Interviewer: How does a nanobody grip a site where exposed hydrophobic side chains sit among charges of both signs?

Designer: That is the problem on CheD, a probable bacterial chemoreceptor glutamine deamidase. Covering its nonpolar surface can pull water away from nearby charges, which then need partners. All the structures and binding effects we discuss are computed, and none is measured.

Interviewer: The target sequence is: MNRIVIGVADLKISSNIEDMLITYALGSCIAVAVYDPVVKVGGLLHFMLPDSKLDLNKAKAAPAMFADTGIPLLFKSCYRLGAKKRRMIVKVAGGASSTDNSNYFRVGQKNITALRKIFWKNNVLIDGEDTGGGHNRTVSLDIFSGKVVVKNSSGVWKEL

The starting nanobody is: QVQLVESGGGLVQAGGSLRLSCAASGAAVRNLNMTWFRQAPGKEREFVAAVRRNGGSTTYLPSVKGRFTISRDNAKNTVYLQMSSLKPEDTAVYYCGGGYSYNPIRPSDIDYWGQGTQVTVSS

Co-folded model of the target and the binder:
């Protein structure tokens, strides 16, 4: 099993059934895991901010940083490997509030709102969700099975 | 190749109960929206019940709601339709369907079909 680490403001896709995609330390950030079980193509996105209008230059250089640029890129990248939108299983986690910058907006909640709006507007069902609260999360996607596991900061694991 | 095989049909008296099974191979039911349809003689195939892959949310034809229960056993790769308080109007061939469509209530939304099992409800 190959562990492929996704950093902040990044995404990775895989069609290799030996791969596990994993991303760590989700505070106010969101992990979006997508999987087509027919072709066994999966992707994992770690985005930080809800809207590319917050910094257009960063959105151009690092589109995975934002929900509105990162989520379409994640899906398009999976399509290039043969995934189909109607088959995509979508699971999301993150958006904690206690790790937000206390001087500004609640980034975690804004990320959750942006995420839901984007998927609603595109008729994409969120198949599993572990968002909000005040704890950090680690998220993994196993390419063989499509299993998404969330580990919270206390070490408790659950499958979405 | 995905196969769906229905079983559990038969003859039952009105007011009785019957449990249909749909065993899948070639695909995991946990990744599918699973649906039951039925077809009475001379009628079009009619949606009965669906269970979605997203934690098992269910939808029912109004005339069967409260009498029929769809469920899924991912370990056995099987979907069930528990039918109770059966009426002669429930007489039909029951088909198991599976697919990926968001709202699988029309036959065109179904990617995989079973061969059907006959349910006959006598008065």
């Amino acid at each position: 099993m190959n562990r492929i680490v996704i950093g902040v403001a990044d995404l990775k896709i895989s069609s290799n059934i030996e791969d596990m995609l994993i991303t760590y330390a989700l505070g106010s950030c969101i992990a979006v895991a997508v999987y087509d079980p027919v072709v066994k193509v999966g992707g994992l996105l770690h985005f930080m901010l809800p809207d590319s209008k917050l910094d257009l230059n960063k959105a151009k250089a690092a589109p995975a940083m934002f929900a509105d640029t990162g989520i379409p890129l994640l899906f398009k990248s999976c399509y290039r490997l043969g995934a189909k939108k109607r088959r995509m299983i979508v699971k999301v986690a993150g958006g904690a509030s206690s790790t937000d910058n206390s001087n500004y907006f609640r980034v975690g909640q804004k990320n959750i709102t942006a995420l839901r709006k984007i998927f609603w507007k595109n008729n994409v069902l969120i198949d599993g969700e572990d968002t909000g609260g005040g704890h950090n999360r680690t998220v993994s996607l196993d390419i063989f099975s499509g299993k998404v596991v969330v580990k919270n900061s206390s070490g408790v694991w659950k499958e979405l | 190749q995905v196969q769906l095989v229905e079983s559990g049909g038969g003859l039952v008296q009105a007011g009785g109960s019957l449990r249909l099974s749909c065993a899948a191979s070639g695909a995991a039911v946990r990744n599918l929206n699973m649906t039951w349809f039925r077809q009475a003689p001379g009628k079009e195939r009619e949606f009965v019940a669906a269970v979605r892959r997203n934690g098992g949310s269910t939808t029912y034809l109004p005339s069967v709601k409260g009498r029929f229960t769809i469920s899924r056993d991912n370990a056995k790769n099987t979907v069930y339709l528990q039918m109770s308080s059966l009426k002669p109007e429930d007489t039909a061939v029951y088909y198991c369907g599976g697919g990926y469509s968001y709202n699988p209530i029309r036959p065109s939304d179904i990617d995989y079909w079973g061969q059907g099992t006959q349910v006959t409800v006598s008065s």

Numbering each chain sequentially, rather than by an antibody scheme, what touches what?

Designer: In CDR1, R30 forms a salt bridge with target E159, and N31 rests against target P37 and I89. In CDR2, R53 reaches target M88, I89 and D127, while N54 also meets that aspartate. In CDR3, Y100 lies against target V38 and R87, Y102 covers target L125, and D111 pairs with target R86.

Interviewer: The first round mutates the nanobody with R53→S + N54→R. What happens?

Designer: It ranks lower. Binder R53 hydrogen-bonds to the backbone of target M88, lies against I89 and forms a salt bridge with D127. The variant has no reliable pose, so I can only infer that an arginine one position along cannot take over those jobs.

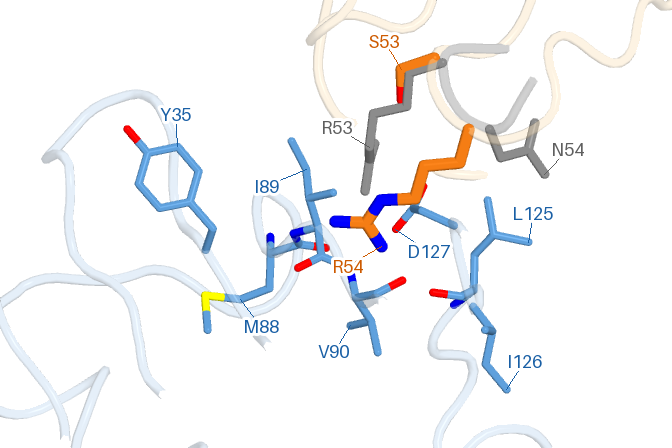
R53→S + N54→R overlaid on the earlier pose near target M88, I89 and D127, with old side chains gray, new ones orange and target residues blue. The close-ups each come from a single predicted structure, whose polar contacts are dashed; the text follows the consensus of the predictions, so the two can differ.

Interviewer: What about R53→Y + S101→A?

Designer: Predicted binding is reduced. Tyrosine has no positive charge to offer target D127, while binder S101 only grazes target R86. That makes the arginine the likelier loss, though the mutations come together and the new contacts are uncertain.

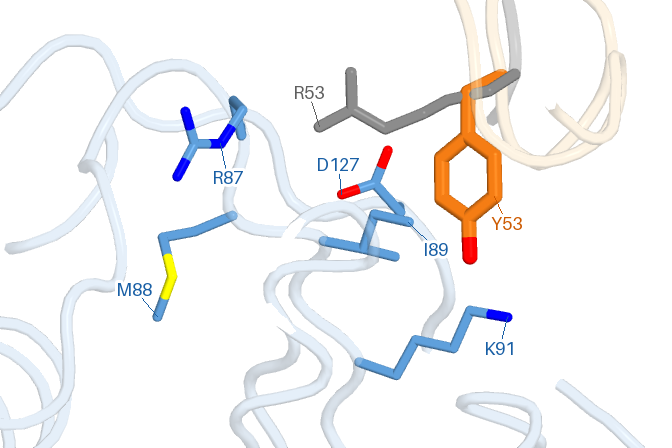
R53→Y overlaid on the earlier pose, beside target M88, I89 and D127.

Interviewer: And Y100→R, in CDR3?

Designer: It is predicted to destabilize the complex. The tyrosine ring sits against target V38 and R87, and the variant cannot be placed with confidence. A positive charge may be unwelcome so near target R86 and R87.

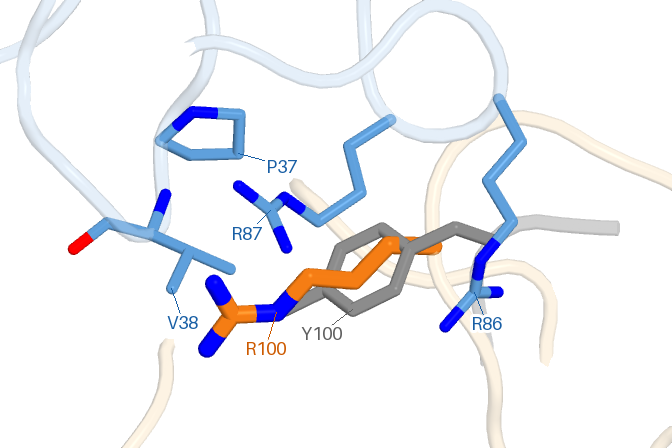
Y100→R superimposed on the earlier pose, with target V38, R86 and R87.

Interviewer: How does R53→K fare?

Designer: It ranks lower, with no dependable binding geometry. Lysine keeps the charge but lacks arginine's flat guanidinium group, which donates hydrogen bonds in several directions. Engaging both target D127 and the M88 backbone probably takes more than charge.

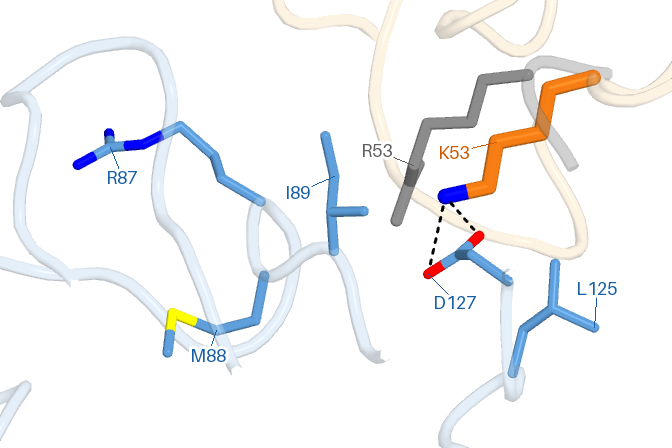
R53→K beside target M88, I89 and D127.

Interviewer: What comes of N31→D + Y100→D?

Designer: Predicted binding is reduced. The original residues cover largely nonpolar surface, including target P37, V38 and I89, where carboxylates would be costly to strip of water. That is a plausible reason, but the variant's placement is unclear and either mutation could be responsible.

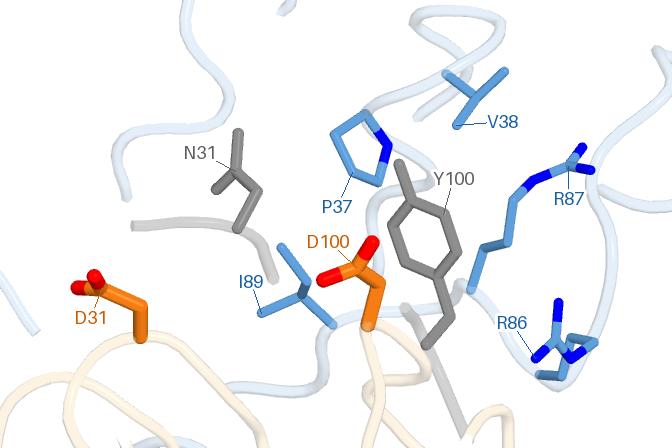
N31→D + Y100→D with target P37, V38, R87 and I89.

Interviewer: And Y102→F + D111→I?

Designer: The pair ranks lower, and its contacts are unresolved. Phenylalanine keeps a ring that could cover target L125, but isoleucine cannot form a salt bridge with target R86. I suspect the missing charge, though this round does not isolate it.

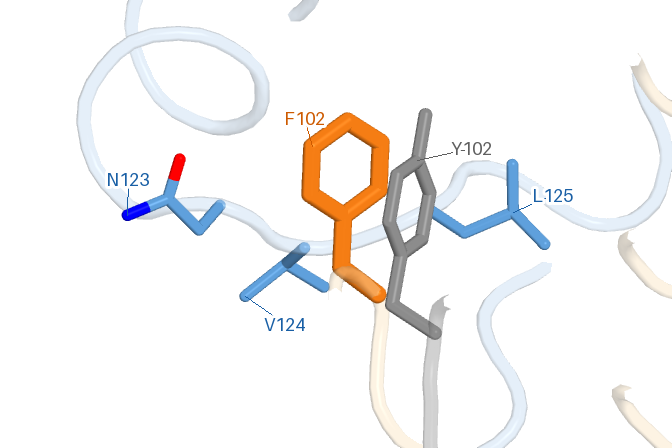
Y102→F near target N123, V124 and L125.

Interviewer: What does Y100→Q + D111→E do?

Designer: It is predicted to destabilize the complex. Glutamine gives up the ring against target V38 and R87, and glutamate lengthens the acid facing target R86. Without a trustworthy pose, I cannot separate their effects.

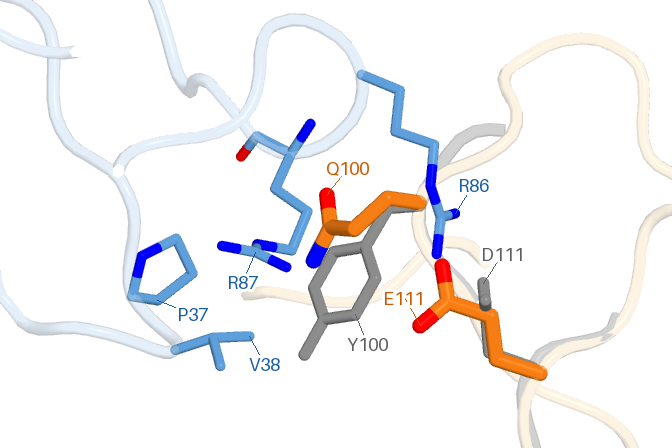
Y100→Q + D111→E overlaid on the earlier pose, near target V38, R86 and R87.

Interviewer: How about Y102→N?

Designer: Predicted binding is improved, and this becomes the current lead. Asparagine rests against target L125 just as tyrosine does, so that contact apparently needs no aromatic ring. The contacts themselves do not explain the gain.

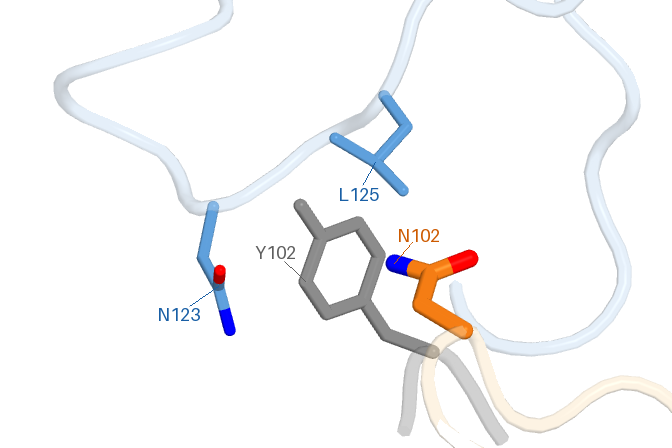
Y102→N beside target N123 and L125.

Interviewer: With N102 carried forward, what about R30→Q + Y100→D?

Designer: It ranks far lower and has no settled pose. In the current lead, binder R30 only brushes target S145, K147 and E159, whereas Y100 still lies against target V38 and R87. Losing the ring seems the likelier cause, although both mutations may contribute.

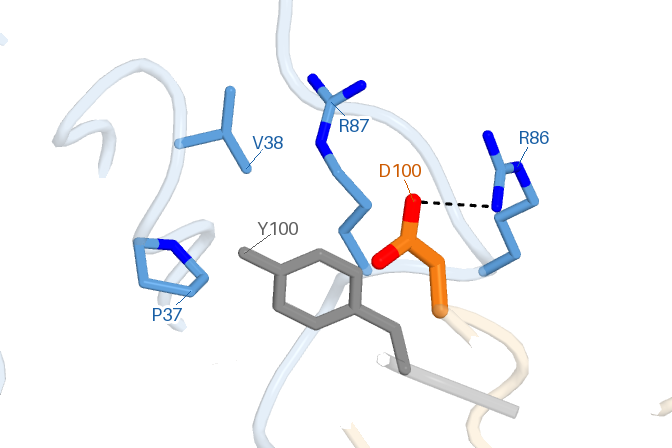
Y100→D among target P37, V38, R86 and R87.

Interviewer: And R30→S + N31→S, both in CDR1?

Designer: Predicted binding is sharply reduced. Serine at 31 may be too short to cover target P37 and I89, and serine at 30 removes any attraction to target E159. Both ideas are tentative, because the variant's position is uncertain.

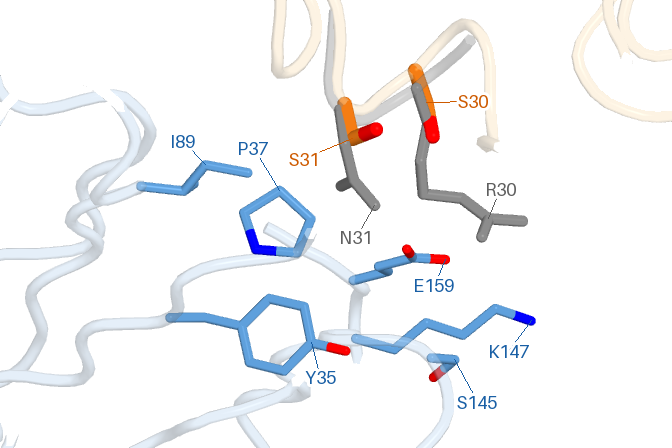
R30→S + N31→S superimposed on the earlier pose, with target P37, I89, S145 and E159.

Interviewer: What happens with N102→H + D111→N?

Designer: It is predicted to destabilize the complex greatly. Histidine adds bulk where the binder meets target L125, and asparagine neutralizes the partner of target R86. No clear pose emerges, but losing that salt bridge could well be costly.

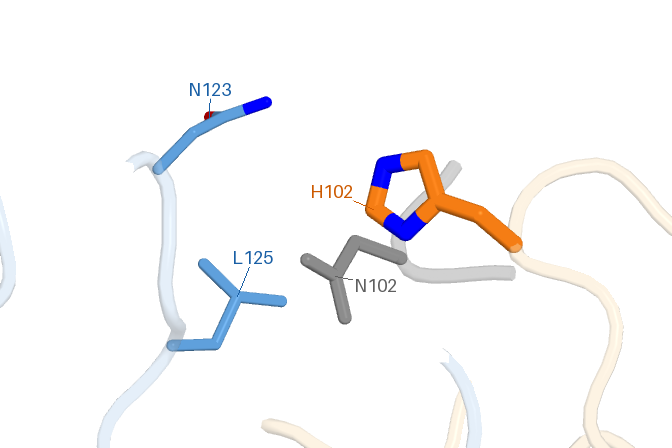
N102→H next to target N123 and L125.

Interviewer: And Y100→M + N102→M?

Designer: That ranks far lower. Methionine might seem suited to target V38 and L125, which these positions touch, yet the variant finds no convincing placement. Flexible hydrophobic chains may be poor substitutes for a flat ring, a short amide or both.

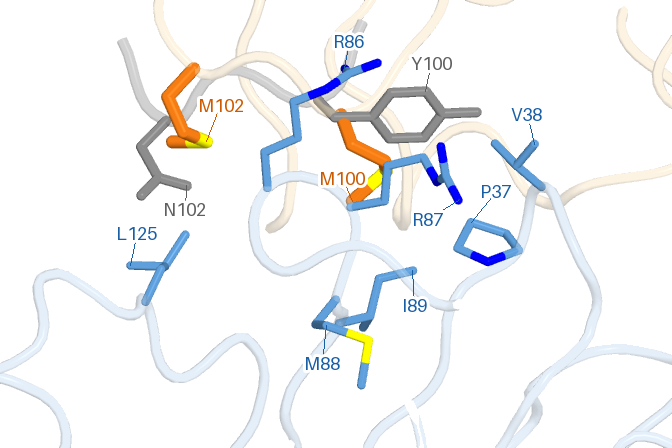
Y100→M + N102→M with target V38, R87 and L125.

Interviewer: What about N102→H + D111→E?

Designer: Predicted binding is reduced, and I cannot tell whether the contacts with target L125 and R86 survive. The drop is smaller than with N102→H + D111→N. Those variants differ only at 111, which suggests that a negative charge facing target R86 helps.

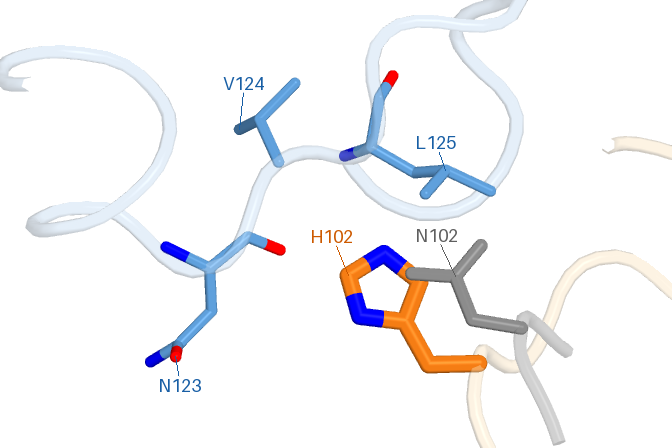
N102→H near target N123, V124 and L125.

Interviewer: How does R53→Y + D111→Y turn out?

Designer: It ranks far lower. The mutations remove the charged partners of both target D127 and R86. The new arrangement is undetermined, but aromatic bulk apparently cannot make up for those salt bridges.

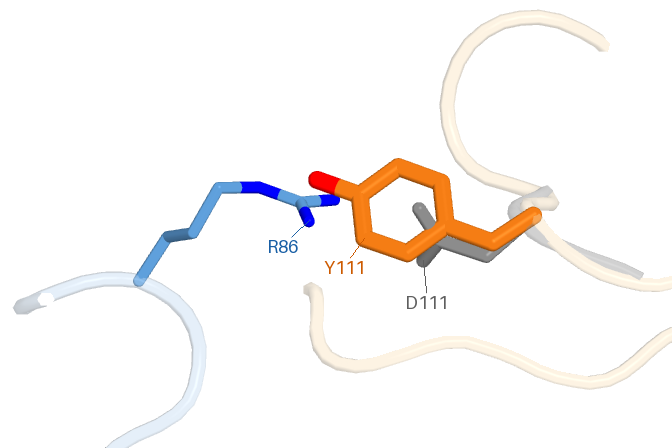
D111→Y overlaid on the earlier pose, beside target R86.

Interviewer: And N54→S + S101→G?

Designer: Predicted binding is greatly improved, so both join the current lead. Binder N54 hydrogen-bonds to the backbone of target D127; serine bonds to target K91 instead, while staying against D127. Position 101 goes from no steady contact to a light touch on target R86, and binder N31 gains a hydrogen bond to the backbone of target S145. Smaller residues may let the loops settle more closely, but neither mutation earns the credit alone.

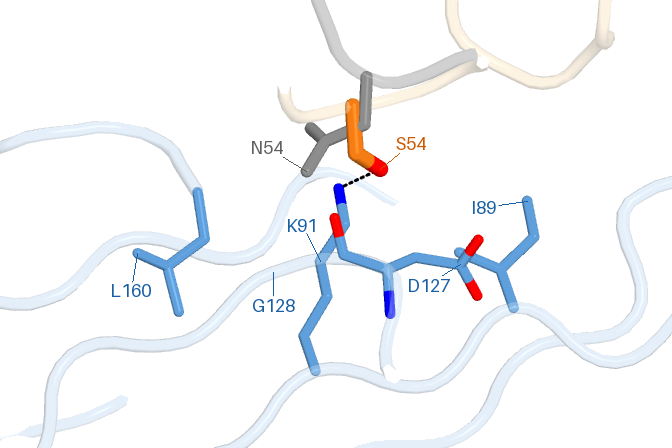
N54→S with target I89, K91 and D127.

Interviewer: What does Y100→R do on this background?

Designer: It is predicted to destabilize the complex severely. Here the tyrosine covers target P37 as well as V38 and R87, and the arginine variant again lacks a credible pose. This mutation loses on two backgrounds, suggesting that the patch prefers a neutral ring to another cation.

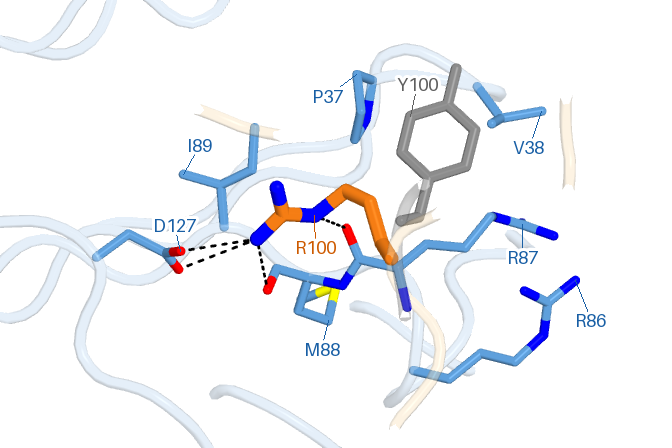
Y100→R among target P37, V38, R86 and R87.

Interviewer: What about N31→H + D109→E?

Designer: It ranks higher and becomes the current lead. Histidine keeps asparagine's contacts with target P37 and I89 and its bond to the S145 backbone. Either acid at 109 only skims target R86. Meanwhile binder R30 trades a salt bridge with target E159 for a hydrogen bond to the backbone of target S145. The histidine ring may cover the nonpolar patch better, but the contacts do not settle which mutation helps.

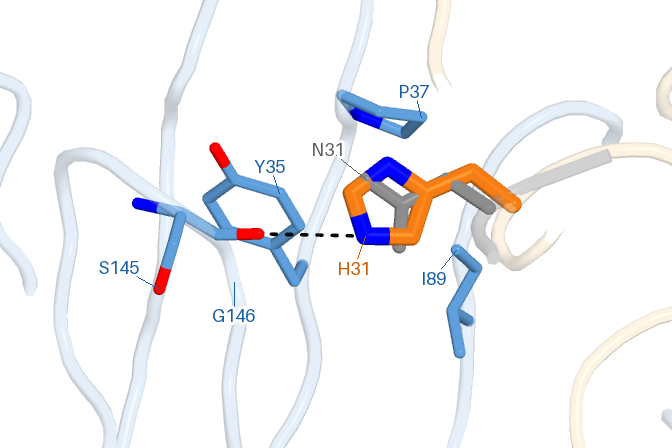
N31→H beside target P37, I89 and S145.

Interviewer: And G101→A + D111→E?

Designer: Predicted binding is reduced. Glutamate keeps the salt bridge with target R86, alanine loses glycine's faint touch on that residue, and binder R52 gains contact with target L125. These shifts do not clearly explain the drop, though the added methyl or the longer acid might strain CDR3.

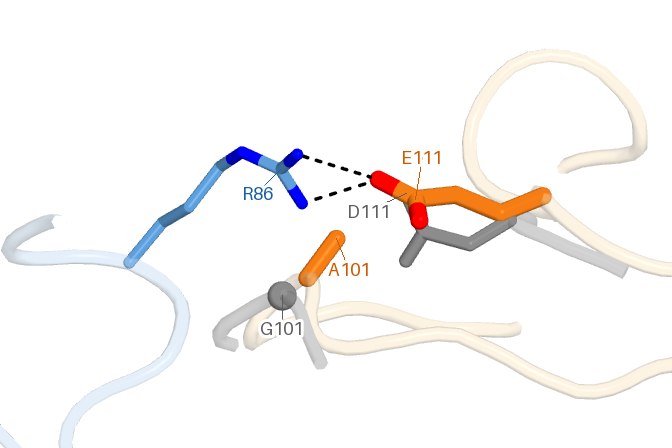
G101→A + D111→E near target R86.

Interviewer: Which design is best overall?

Designer: The one carrying N31→H + N54→S + S101→G + Y102→N + D109→E. It ranks far higher than the start, and its predicted interface is moderately confident. In that model, binder R52 also forms a salt bridge with target D127, and N102 hydrogen-bonds to the backbone of target N123.

Its sequence is: QVQLVESGGGLVQAGGSLRLSCAASGAAVRHLNMTWFRQAPGKEREFVAAVRRSGGSTTYLPSVKGRFTISRDNAKNTVYLQMSSLKPEDTAVYYCGGGYGNNPIRPSEIDYWGQGTQVTVSS

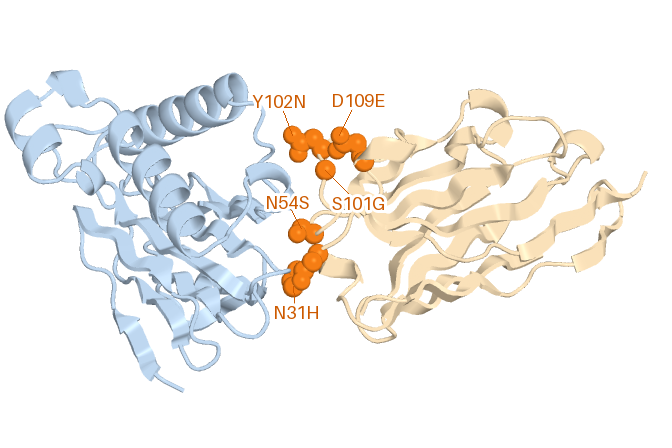
The whole final complex, with the target pale blue, the binder pale orange and side chains that differ from the start as orange spheres.

Interviewer: So what does this target want from a binder?

Designer: The predictions favor arginine at binder position 53, engaging target D127 and the M88 backbone, and tyrosine at 100, against target V38 and R87. Single mutations support both. Paired mutations also point to an acid at 111, preferably aspartate, facing target R86.

Around those anchors, they favor compact residues that both pack and hydrogen-bond: asparagine at 102 and, on paired evidence, serine at 54 and histidine at 31. Glycine at 101 may give CDR3 room to settle. They disfavor lysine at 53, arginine at 100, and combinations that remove the salt bridges or put an acid against the nonpolar patch around target P37 and V38.